The starting design was a 93-residue helical minibinder that lay against its target, a response regulator from Alphaproteobacteria, mainly through its first and fourth helices.

Target sequence: MSLSLLNNSDCIKVIVAEDEPLIAWMLEDALSGMGLVVVGPFATVAEASTCVLSEDPQLAVLDVDLADGAVYPLADALHKKNVPLIFHTANTDRVDLKGRYDGSRVVLKPSNVTLLQSVVEDACSRLRA

Starting binder: SGVSREFMEQIIAMLFGEEGPEAEEIYESLSEEDEDELIEALSDAYEEIQEEYGLNERPPTKAERKEALRKLRRRLKAWVRRYMRRHGLRLSQ

Backbone model:
């Protein structure tokens, strides 16, 4: 099958939750450059949650600490929908993210964009497999 | 300024990562004094961007975001070139 004949509706949608504007822009730029469709970025759990059902994202890149609280309600909802989670965060000491979200990945801040992109690319490869 | 050191460290790490492994080696090898200088220079650049685009007051457009990132990338590259000259090092072409 030739995937090159498919339209943008076949692109992987990644929901991005990050409350620091410059970091969010850099994430959007990096992920869009990989050919992904970015849902967001969102600074709050509330904003991101309203878009989960309507946009039906296939992948998530999430900071743990957002402007309106910790990301866990959003992460729980996405995990129940079998959306792979990539946590991009400075803080993993308080919650066992991999235990709570089986199959999730953690990229610790401060991070380089190449590491994050490689983790995202691996997740995309698994989605396309 | 209101820009935290931890925030700028994240931005700088992401910017160096965009430039590839040679640039990352440079970042990892910086003395504390040079790293402090870099953080200060990029913090100043970010504050200029915040003022220019009103980022504390309104959401920027996508075009404004791309231009802001381009300015930061340019400021990093300029800093790295000056650093390399001071140390007699040469950028890969």
């Amino acid at each position: 099958m030739s995937l090159s004949l498919l339209n943008n509706s076949d692109c992987i949608k990644v929901i991005v939750a990050e409350d620091e504007p410059l970091i969010a822009w850099m994430l959007e730029d990096a992920l869009s450059g990989m050919g992904l469709v970015v849902v967001g970025p969102f600074a709050t759990v509330a904003e991101a949650s309203t878009c989960v059902l309507s946009e039906d994202p296939q992948l998530a890149v999430l900071d743990v600490d957002l402007a309106d609280g910790a990301v866990y309600p959003l992460a729980d909802a996405l995990h129940k929908k079998n959306v792979p989670l990539i946590f991009h965060t400075a803080n993993t000491d308080r919650v066992d993210l991999k235990g709570r979200y089986d199959g999730s990945r953690v990229v610790l801040k401060p991070s380089n964009v190449t590491l994050l992109q490689s983790v995202v690319e691996d997740a995309c490869s698994r989605l396309r497999a | 300024s209101g820009v935290s050191r931890e925030f700028m460290e994240q931005i700088i790490a992401m910017l160096f990562g965009e430039e590839g492994p040679e640039a990352e080696e440079i970042y990892e090898s910086l003395s504390e004094e040079d790293e402090d200088e870099l953080i200060e220079a990029l913090s100043d650049a970010y504050e200029e961007i915040q003022e220019e685009y009103g980022l504390n007051e309104r959401p920027p457009t996508k075009a404004e975001r791309k231009e802001a990132l381009r300015k930061l990338r340019r400021r990093l590259k300029a800093w790295v070139r000056r650093y390399m000259r001071r140390h007699g090092l040469r950028l890969s072409q």

From helix 1, the binder's F7, I11, M14 and L15 covered a hydrophobic patch formed by target L22, I23, M26 and L27, while Q10 and A13 met the target loop around P110. From helix 4, R65 and L69 lay against target W25, as did the binder's loop residues L55 and P60. Basic side chains along helix 4 paired with target E28 and D29. All structures and binding effects here are model predictions, so experiments might show something different.

Trial 1 made G17V, and predicted affinity fell. G17, in helix 1, had formed a backbone hydrogen bond to target T114, whereas the valine variant could not be placed reliably on the target. A branched side chain may not fit where the backbone approaches so closely.

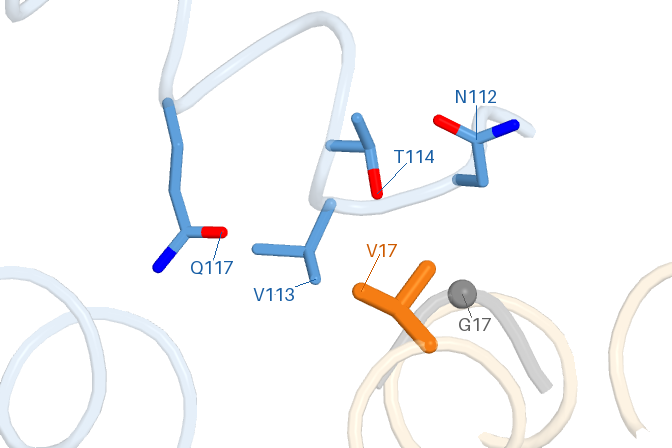
G17V near target N112, V113 and T114, with the old side chain in gray, the new one in orange and target residues in blue. Dashes in these pictures mark polar contacts in a single prediction; a bond that most other predictions lack is treated as absent in the text.

Trial 2, F7T, gave a far better predicted binder, which became the running best. The phenylalanine had reached from helix 1 across target E20, L22 and I23, while threonine touched only E20. Elsewhere, binder Y46 gained a hydrogen bond to E20 and M14 reached target V113, although Q10, I11 and E18 gave up some packing. A small polar residue probably suits this acidic edge of the patch better than a bulky ring.

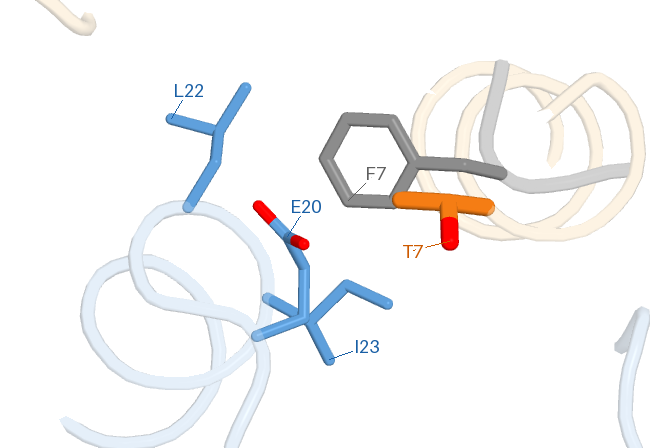
F7T beside target E20, L22 and I23.

In trial 3, R73K left predicted binding about the same and was not kept. The arginine in helix 4 had formed a salt bridge with target D29, and lysine found no lasting partner. That bridge therefore seems to have contributed little.

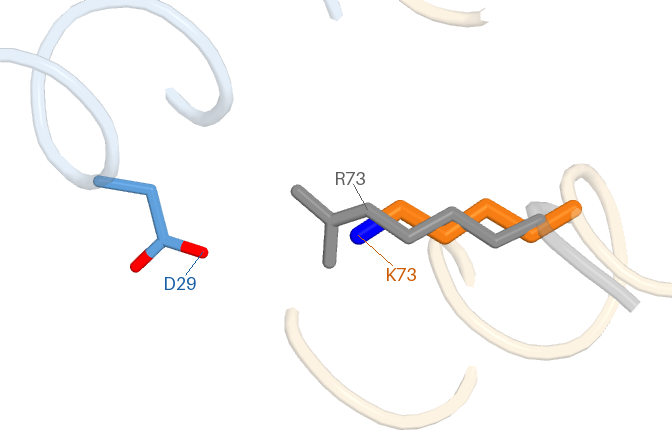
R73K and target D29.

L69F, in trial 4, was predicted to impair binding. The ring touched the same target residues from helix 4 as leucine had, L22, W25 and M26, but binder M14 lost contact with target L27. The extra bulk may have shifted the binder without covering anything new.

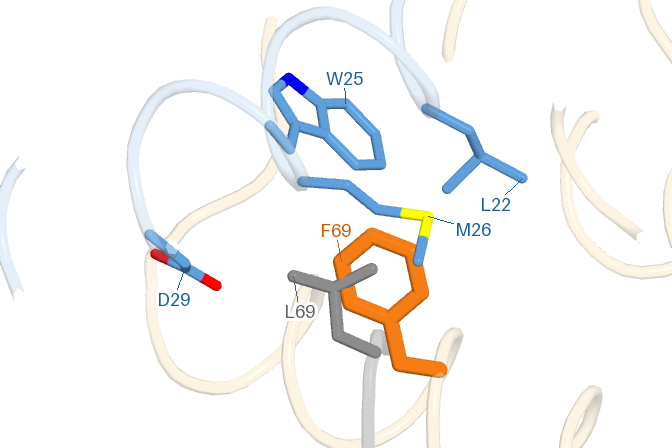
L69F among target L22, W25, M26 and D29.

Trial 5 combined Q10M, M14E and L72S, and predicted affinity fell sharply. Q10 had hydrogen-bonded to the backbone of target S111, M14 had nestled against target M26, L27 and V113, and L72 had touched target L22. No dependable bound arrangement emerged for the variant. A charge in the hydrophobic seat of M14 is a plausible cause, but the three mutations were not separated.

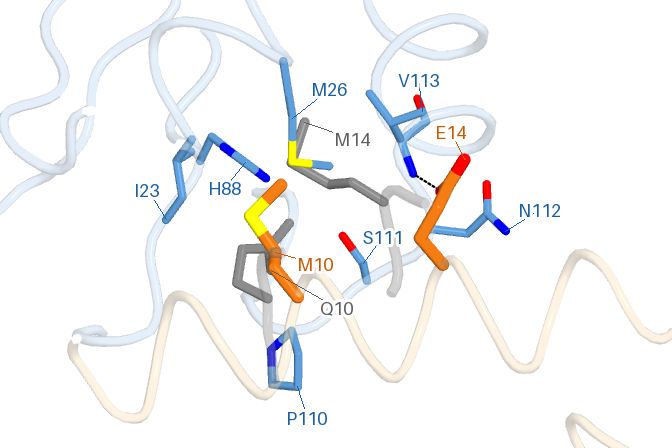
Q10M and M14E with target I23, M26, S111 and V113.

With M14V and E18W in trial 6, predicted binding was weaker. Valine kept target M26 but fell short of L27 and V113. Tryptophan leaned on M26, which the glutamate had only grazed, and binder E24 lost its packing against target N112. The added ring may have been unable to make up for the lost reach of methionine.

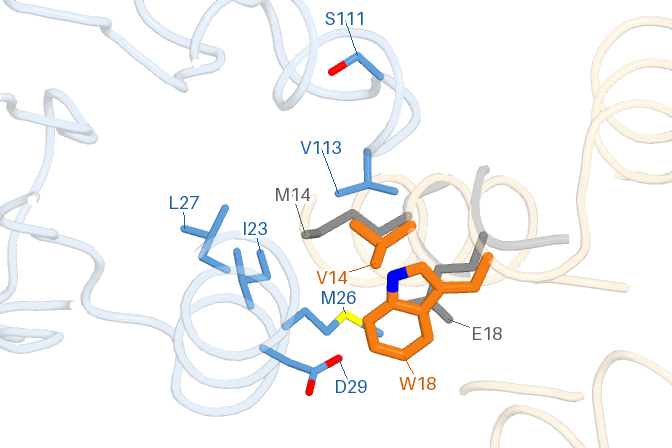
M14V and E18W near target M26, L27 and V113.

Trial 7 made E24H, with no appreciable change in predicted affinity. E24, in helix 2, had rested against target N112 and hydrogen-bonded to it, while histidine only brushed it. The interaction appeared dispensable, and the running best kept its glutamate.

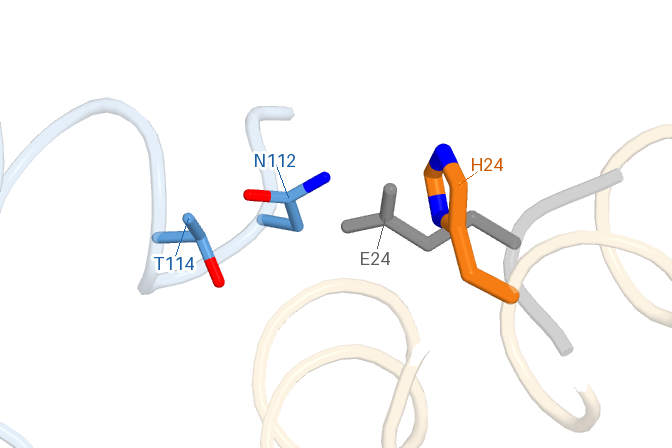
E24H beside target N112 and T114.

Trial 8 brought together M14L, E24H and R65W, producing a far poorer predicted binder. Leucine held target M26 and V113 but lost L27, and this time histidine preserved the contacts with target N112. Tryptophan at 65 stayed on target W25, trading the salt bridge to E28 for contact with P21 and L22, while binder L55 and P60 came away from W25. Since E24H alone had been neutral, suspicion falls on the shorter residue at 14, on a large ring displacing the binder's loop, or on both.

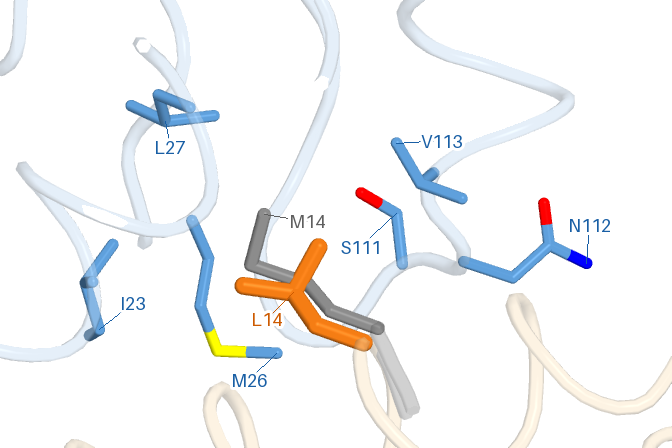
M14L among target I23, M26, L27 and V113.

Trial 9 paired Q10T with E18S, and predicted affinity rose, so both joined F7T in the running best. Threonine gave up the hydrogen bond to the backbone of target S111 but kept I23 and K109 and added P110. Serine at 18, like the glutamate, hardly met the target. Meanwhile the backbone of binder M14 bonded to that of S111, K66 paired with target D29, and A68 met target W25 as L55 left it. A shorter residue at 10 may have let helix 1 settle against the target loop, although neither mutation was tested alone.

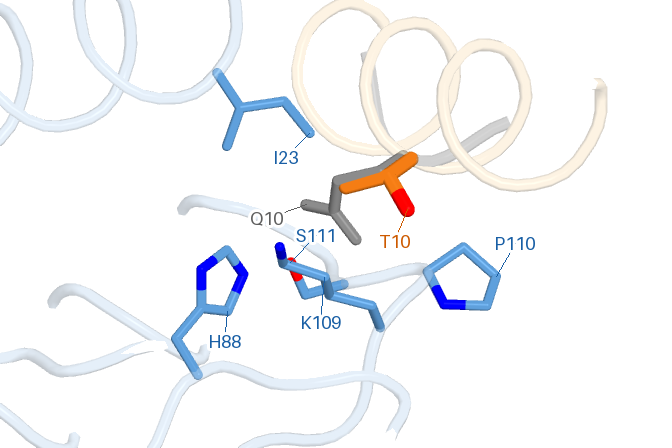
Q10T with target I23, K109, P110 and S111.

In trial 10, A13E made predicted binding weaker. Glutamate still lay against target P110, as alanine had, but the backbone bond between binder M14 and target S111 disappeared, along with the packing of Y46 on target E20. This stretch of helix 1 probably runs too near the target loop to carry a long, charged side chain comfortably.

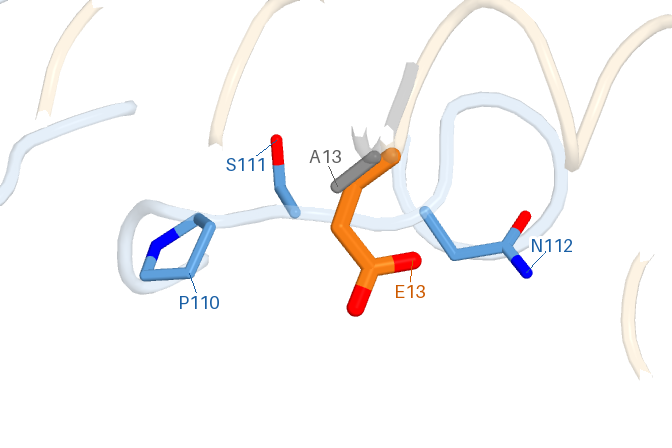
A13E beside target P110, S111 and N112.

The set in trial 11, T10E, D36E and A68V, was predicted to impair binding. Position 10 still touched target I23, K109 and P110, position 68 still touched target W25, and position 36, in helix 3, stayed off the interface. The losses lay elsewhere, as binder Y46 let go of target E20 and the backbone of M14 let go of target S111. Larger side chains at 10 or 68 might have nudged the binder, but their own contacts do not explain the result.

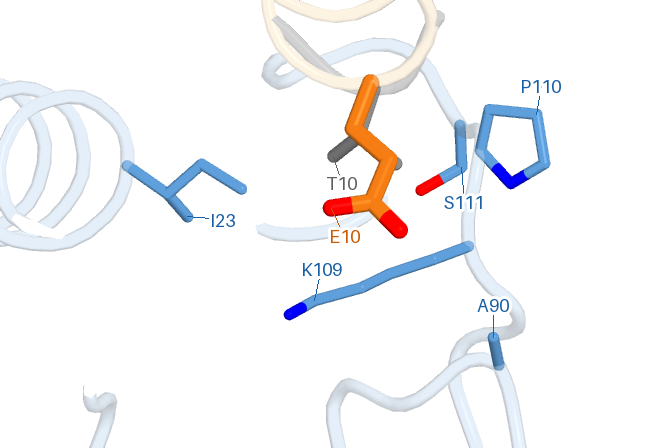
T10E near target I23, K109 and P110.

Trial 12 introduced I11M, I49M and R65K, and predicted affinity fell. Methionine at 11 kept target L22 and M26 but lost I23, and position 49 lost its faint contact with L22 and W25. Lysine reproduced the arginine's contacts with target W25 and E28. Binder Y46 again parted from target E20. The branched isoleucine at 11 may fit the patch better, though the blame cannot be assigned to one mutation.

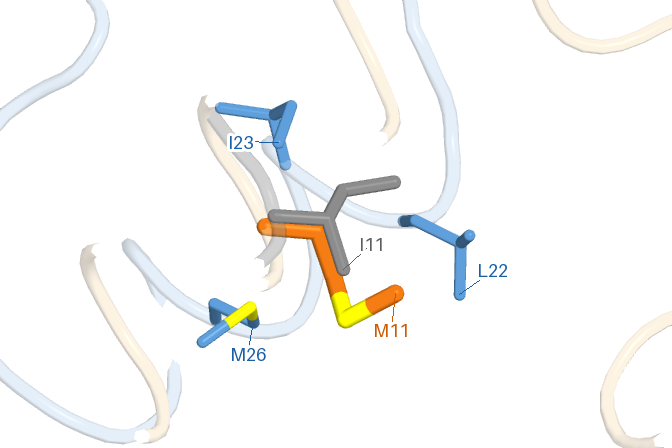
I11M against target L22, I23 and M26.

Trial 13 changed helix 4 with R65Y, K66R and L69I, giving a poorer predicted binder. Tyrosine spread over target L22, W25, M26 and D29, hydrogen-bonding to D29 and the W25 backbone, but the salt bridges from binder positions 65 and 66 were gone. Isoleucine at 69 kept M26 and exchanged W25 and D29 for L22. Across the interface, helix 1 lost contacts with target P110, S111 and V113, which suggests that the tyrosine's new contacts came with a less favorable seating of that helix.

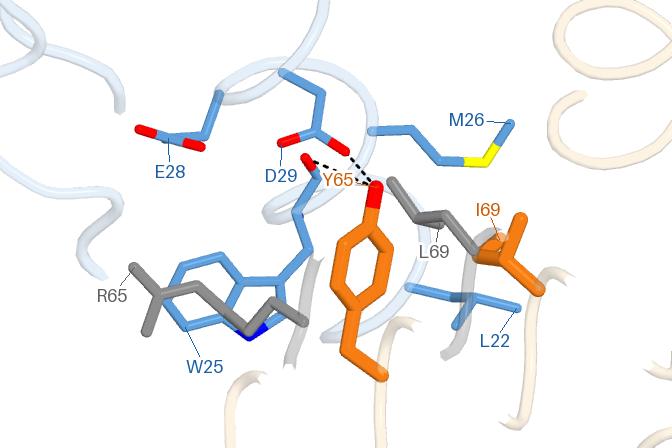
R65Y and L69I with target L22, W25, M26, E28 and D29.

Trial 14 made E9R, and predicted binding was weaker. Both side chains merely skimmed target P110 from helix 1, so direct contact offers little explanation. Binder M14 lost its backbone bond to target S111, and Y46 its packing on target E20. The charge reversal may have acted indirectly, perhaps through repulsion from target K109.

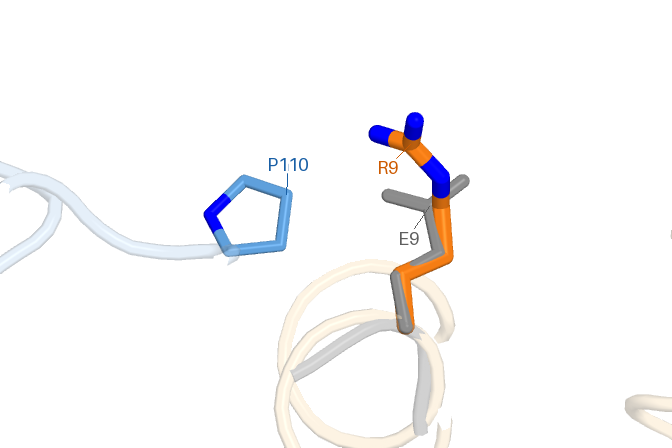
E9R and target P110.

P60L, in trial 15, left predicted affinity essentially level and was not carried forward. Leucine lay on target W25 as proline had, and in the same binder loop L55 regained W25 and N56 reached target P21. However, binder M14 lost target V113, K66 lost D29 and A68 lost W25, so gains and losses may have cancelled.

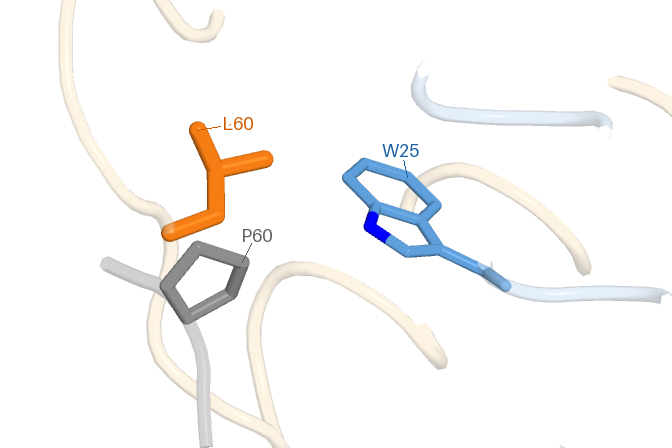
P60L beside target W25.

Trial 16, Y46W, was predicted to impair binding. From helix 3, the tyrosine had touched target E20 and L22 and hydrogen-bonded to E20. Tryptophan kept L22 but left E20 for W25, which binder A68 no longer reached. The tyrosine hydroxyl seems well placed for the carboxylate, in a geometry that an indole probably cannot copy.

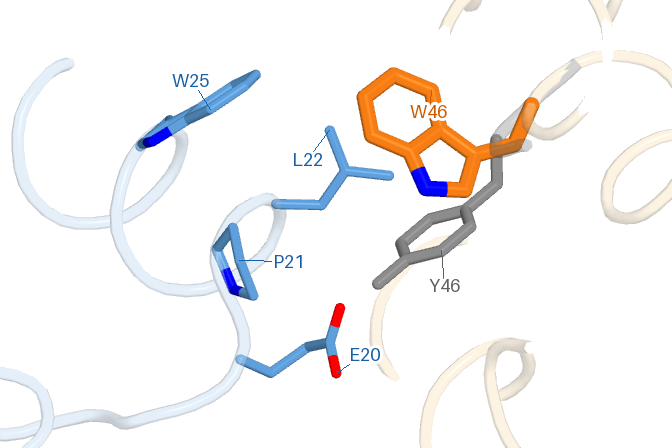
Y46W among target E20, P21, L22 and W25.

Trial 17 combined S18E, P60L and L76F, and predicted binding was stronger, making this the running best. The restored glutamate at 18 only grazed target M26 and V113, and position 76, in helix 4, had no persistent target contact before or after. Leucine at 60 again sat on target W25, with binder L55 joining it and N56 meeting target P21. Binder T10 lost target P110, M14 its bond to S111, and K66 its bridge to D29. Because P60L alone had been neutral, the gain presumably needed at least one of the other mutations. F76 might improve the binder's internal packing, but the interface contacts do not settle this.

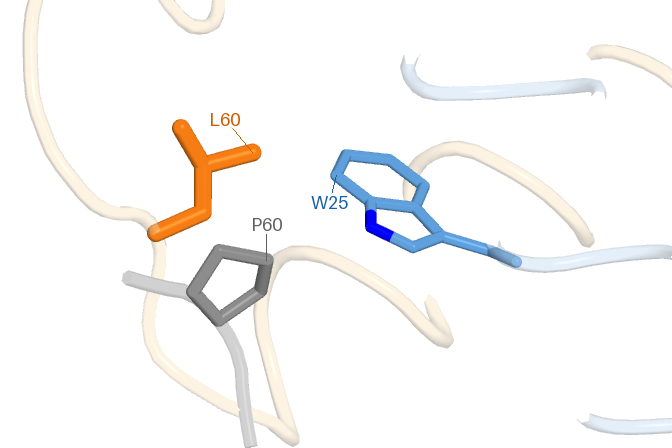
P60L against target W25.

In trial 18, L15Y and R65V gave a far poorer predicted binder. Tyrosine touched target M26 as leucine had, and valine kept target W25 while adding P21 and L22. Despite some new contacts elsewhere, binder M14 lost target L27 and Y46 came off target E20 entirely. A larger, more polar residue in helix 1 together with a short, branched one in helix 4 may have tilted the binder, but their separate effects are unknown.

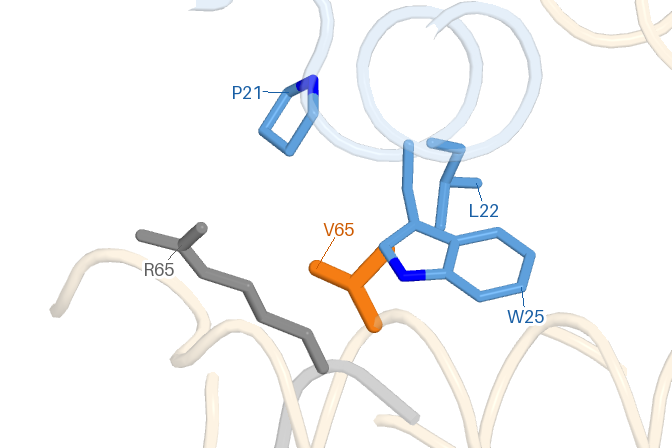
R65V near target P21, L22 and W25.

The best design overall was that of trial 17, a far better predicted binder than the start, with a confidently modelled interface. It carried F7T, Q10T, P60L and L76F, position 18 having returned to glutamate.

Final binder: SGVSRETMETIIAMLFGEEGPEAEEIYESLSEEDEDELIEALSDAYEEIQEEYGLNERPLTKAERKEALRKLRRRFKAWVRRYMRRHGLRLSQ

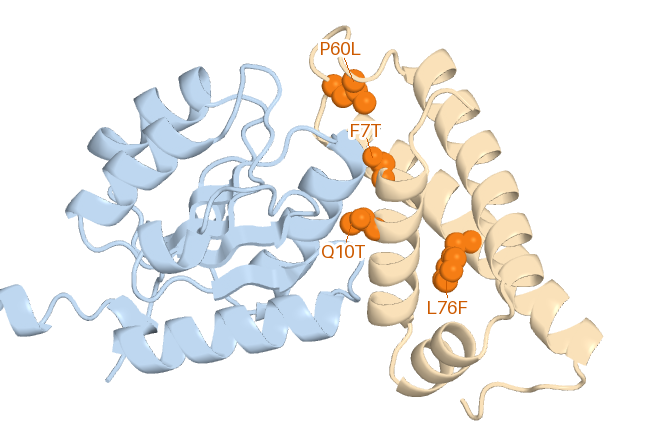
The final complex, with the target in pale blue, the binder in pale orange and the side chains that differ from the start as orange spheres.

Against this target, the predictions favor a binder that covers the hydrophobic patch with aliphatic side chains of the right reach. That means methionine at binder position 14, spanning target M26, L27 and V113, supported by isoleucine at 11 and leucine at 15, although replacements at these positions were only tested in combination. Around that center they favor small residues: threonine at 7 beside target E20, the clearest single gain, along with threonine at 10, alanine at 13 and glycine at 17 along the target loop and T114. Tyrosine at 46 suits the boundary between target E20 and L22, offering a hydroxyl to one and a ring to the other. Target W25 is best flanked by binder L55, leucine or proline at 60, R65 and L69.

The predictions disfavor large rings at binder positions 7 and 69, tryptophan at 46, added bulk at 13 or 17, arginine at 9 and probably a charge at 14. Every variant that replaced R65 also fared worse, though always alongside other mutations. The polar contacts of binder E24 and R73 mattered little. Several poorer variants made new contacts, so the preference appears to be for side chains that let helix 1 and Y46 sit well on the target together, even if they touch less of it themselves.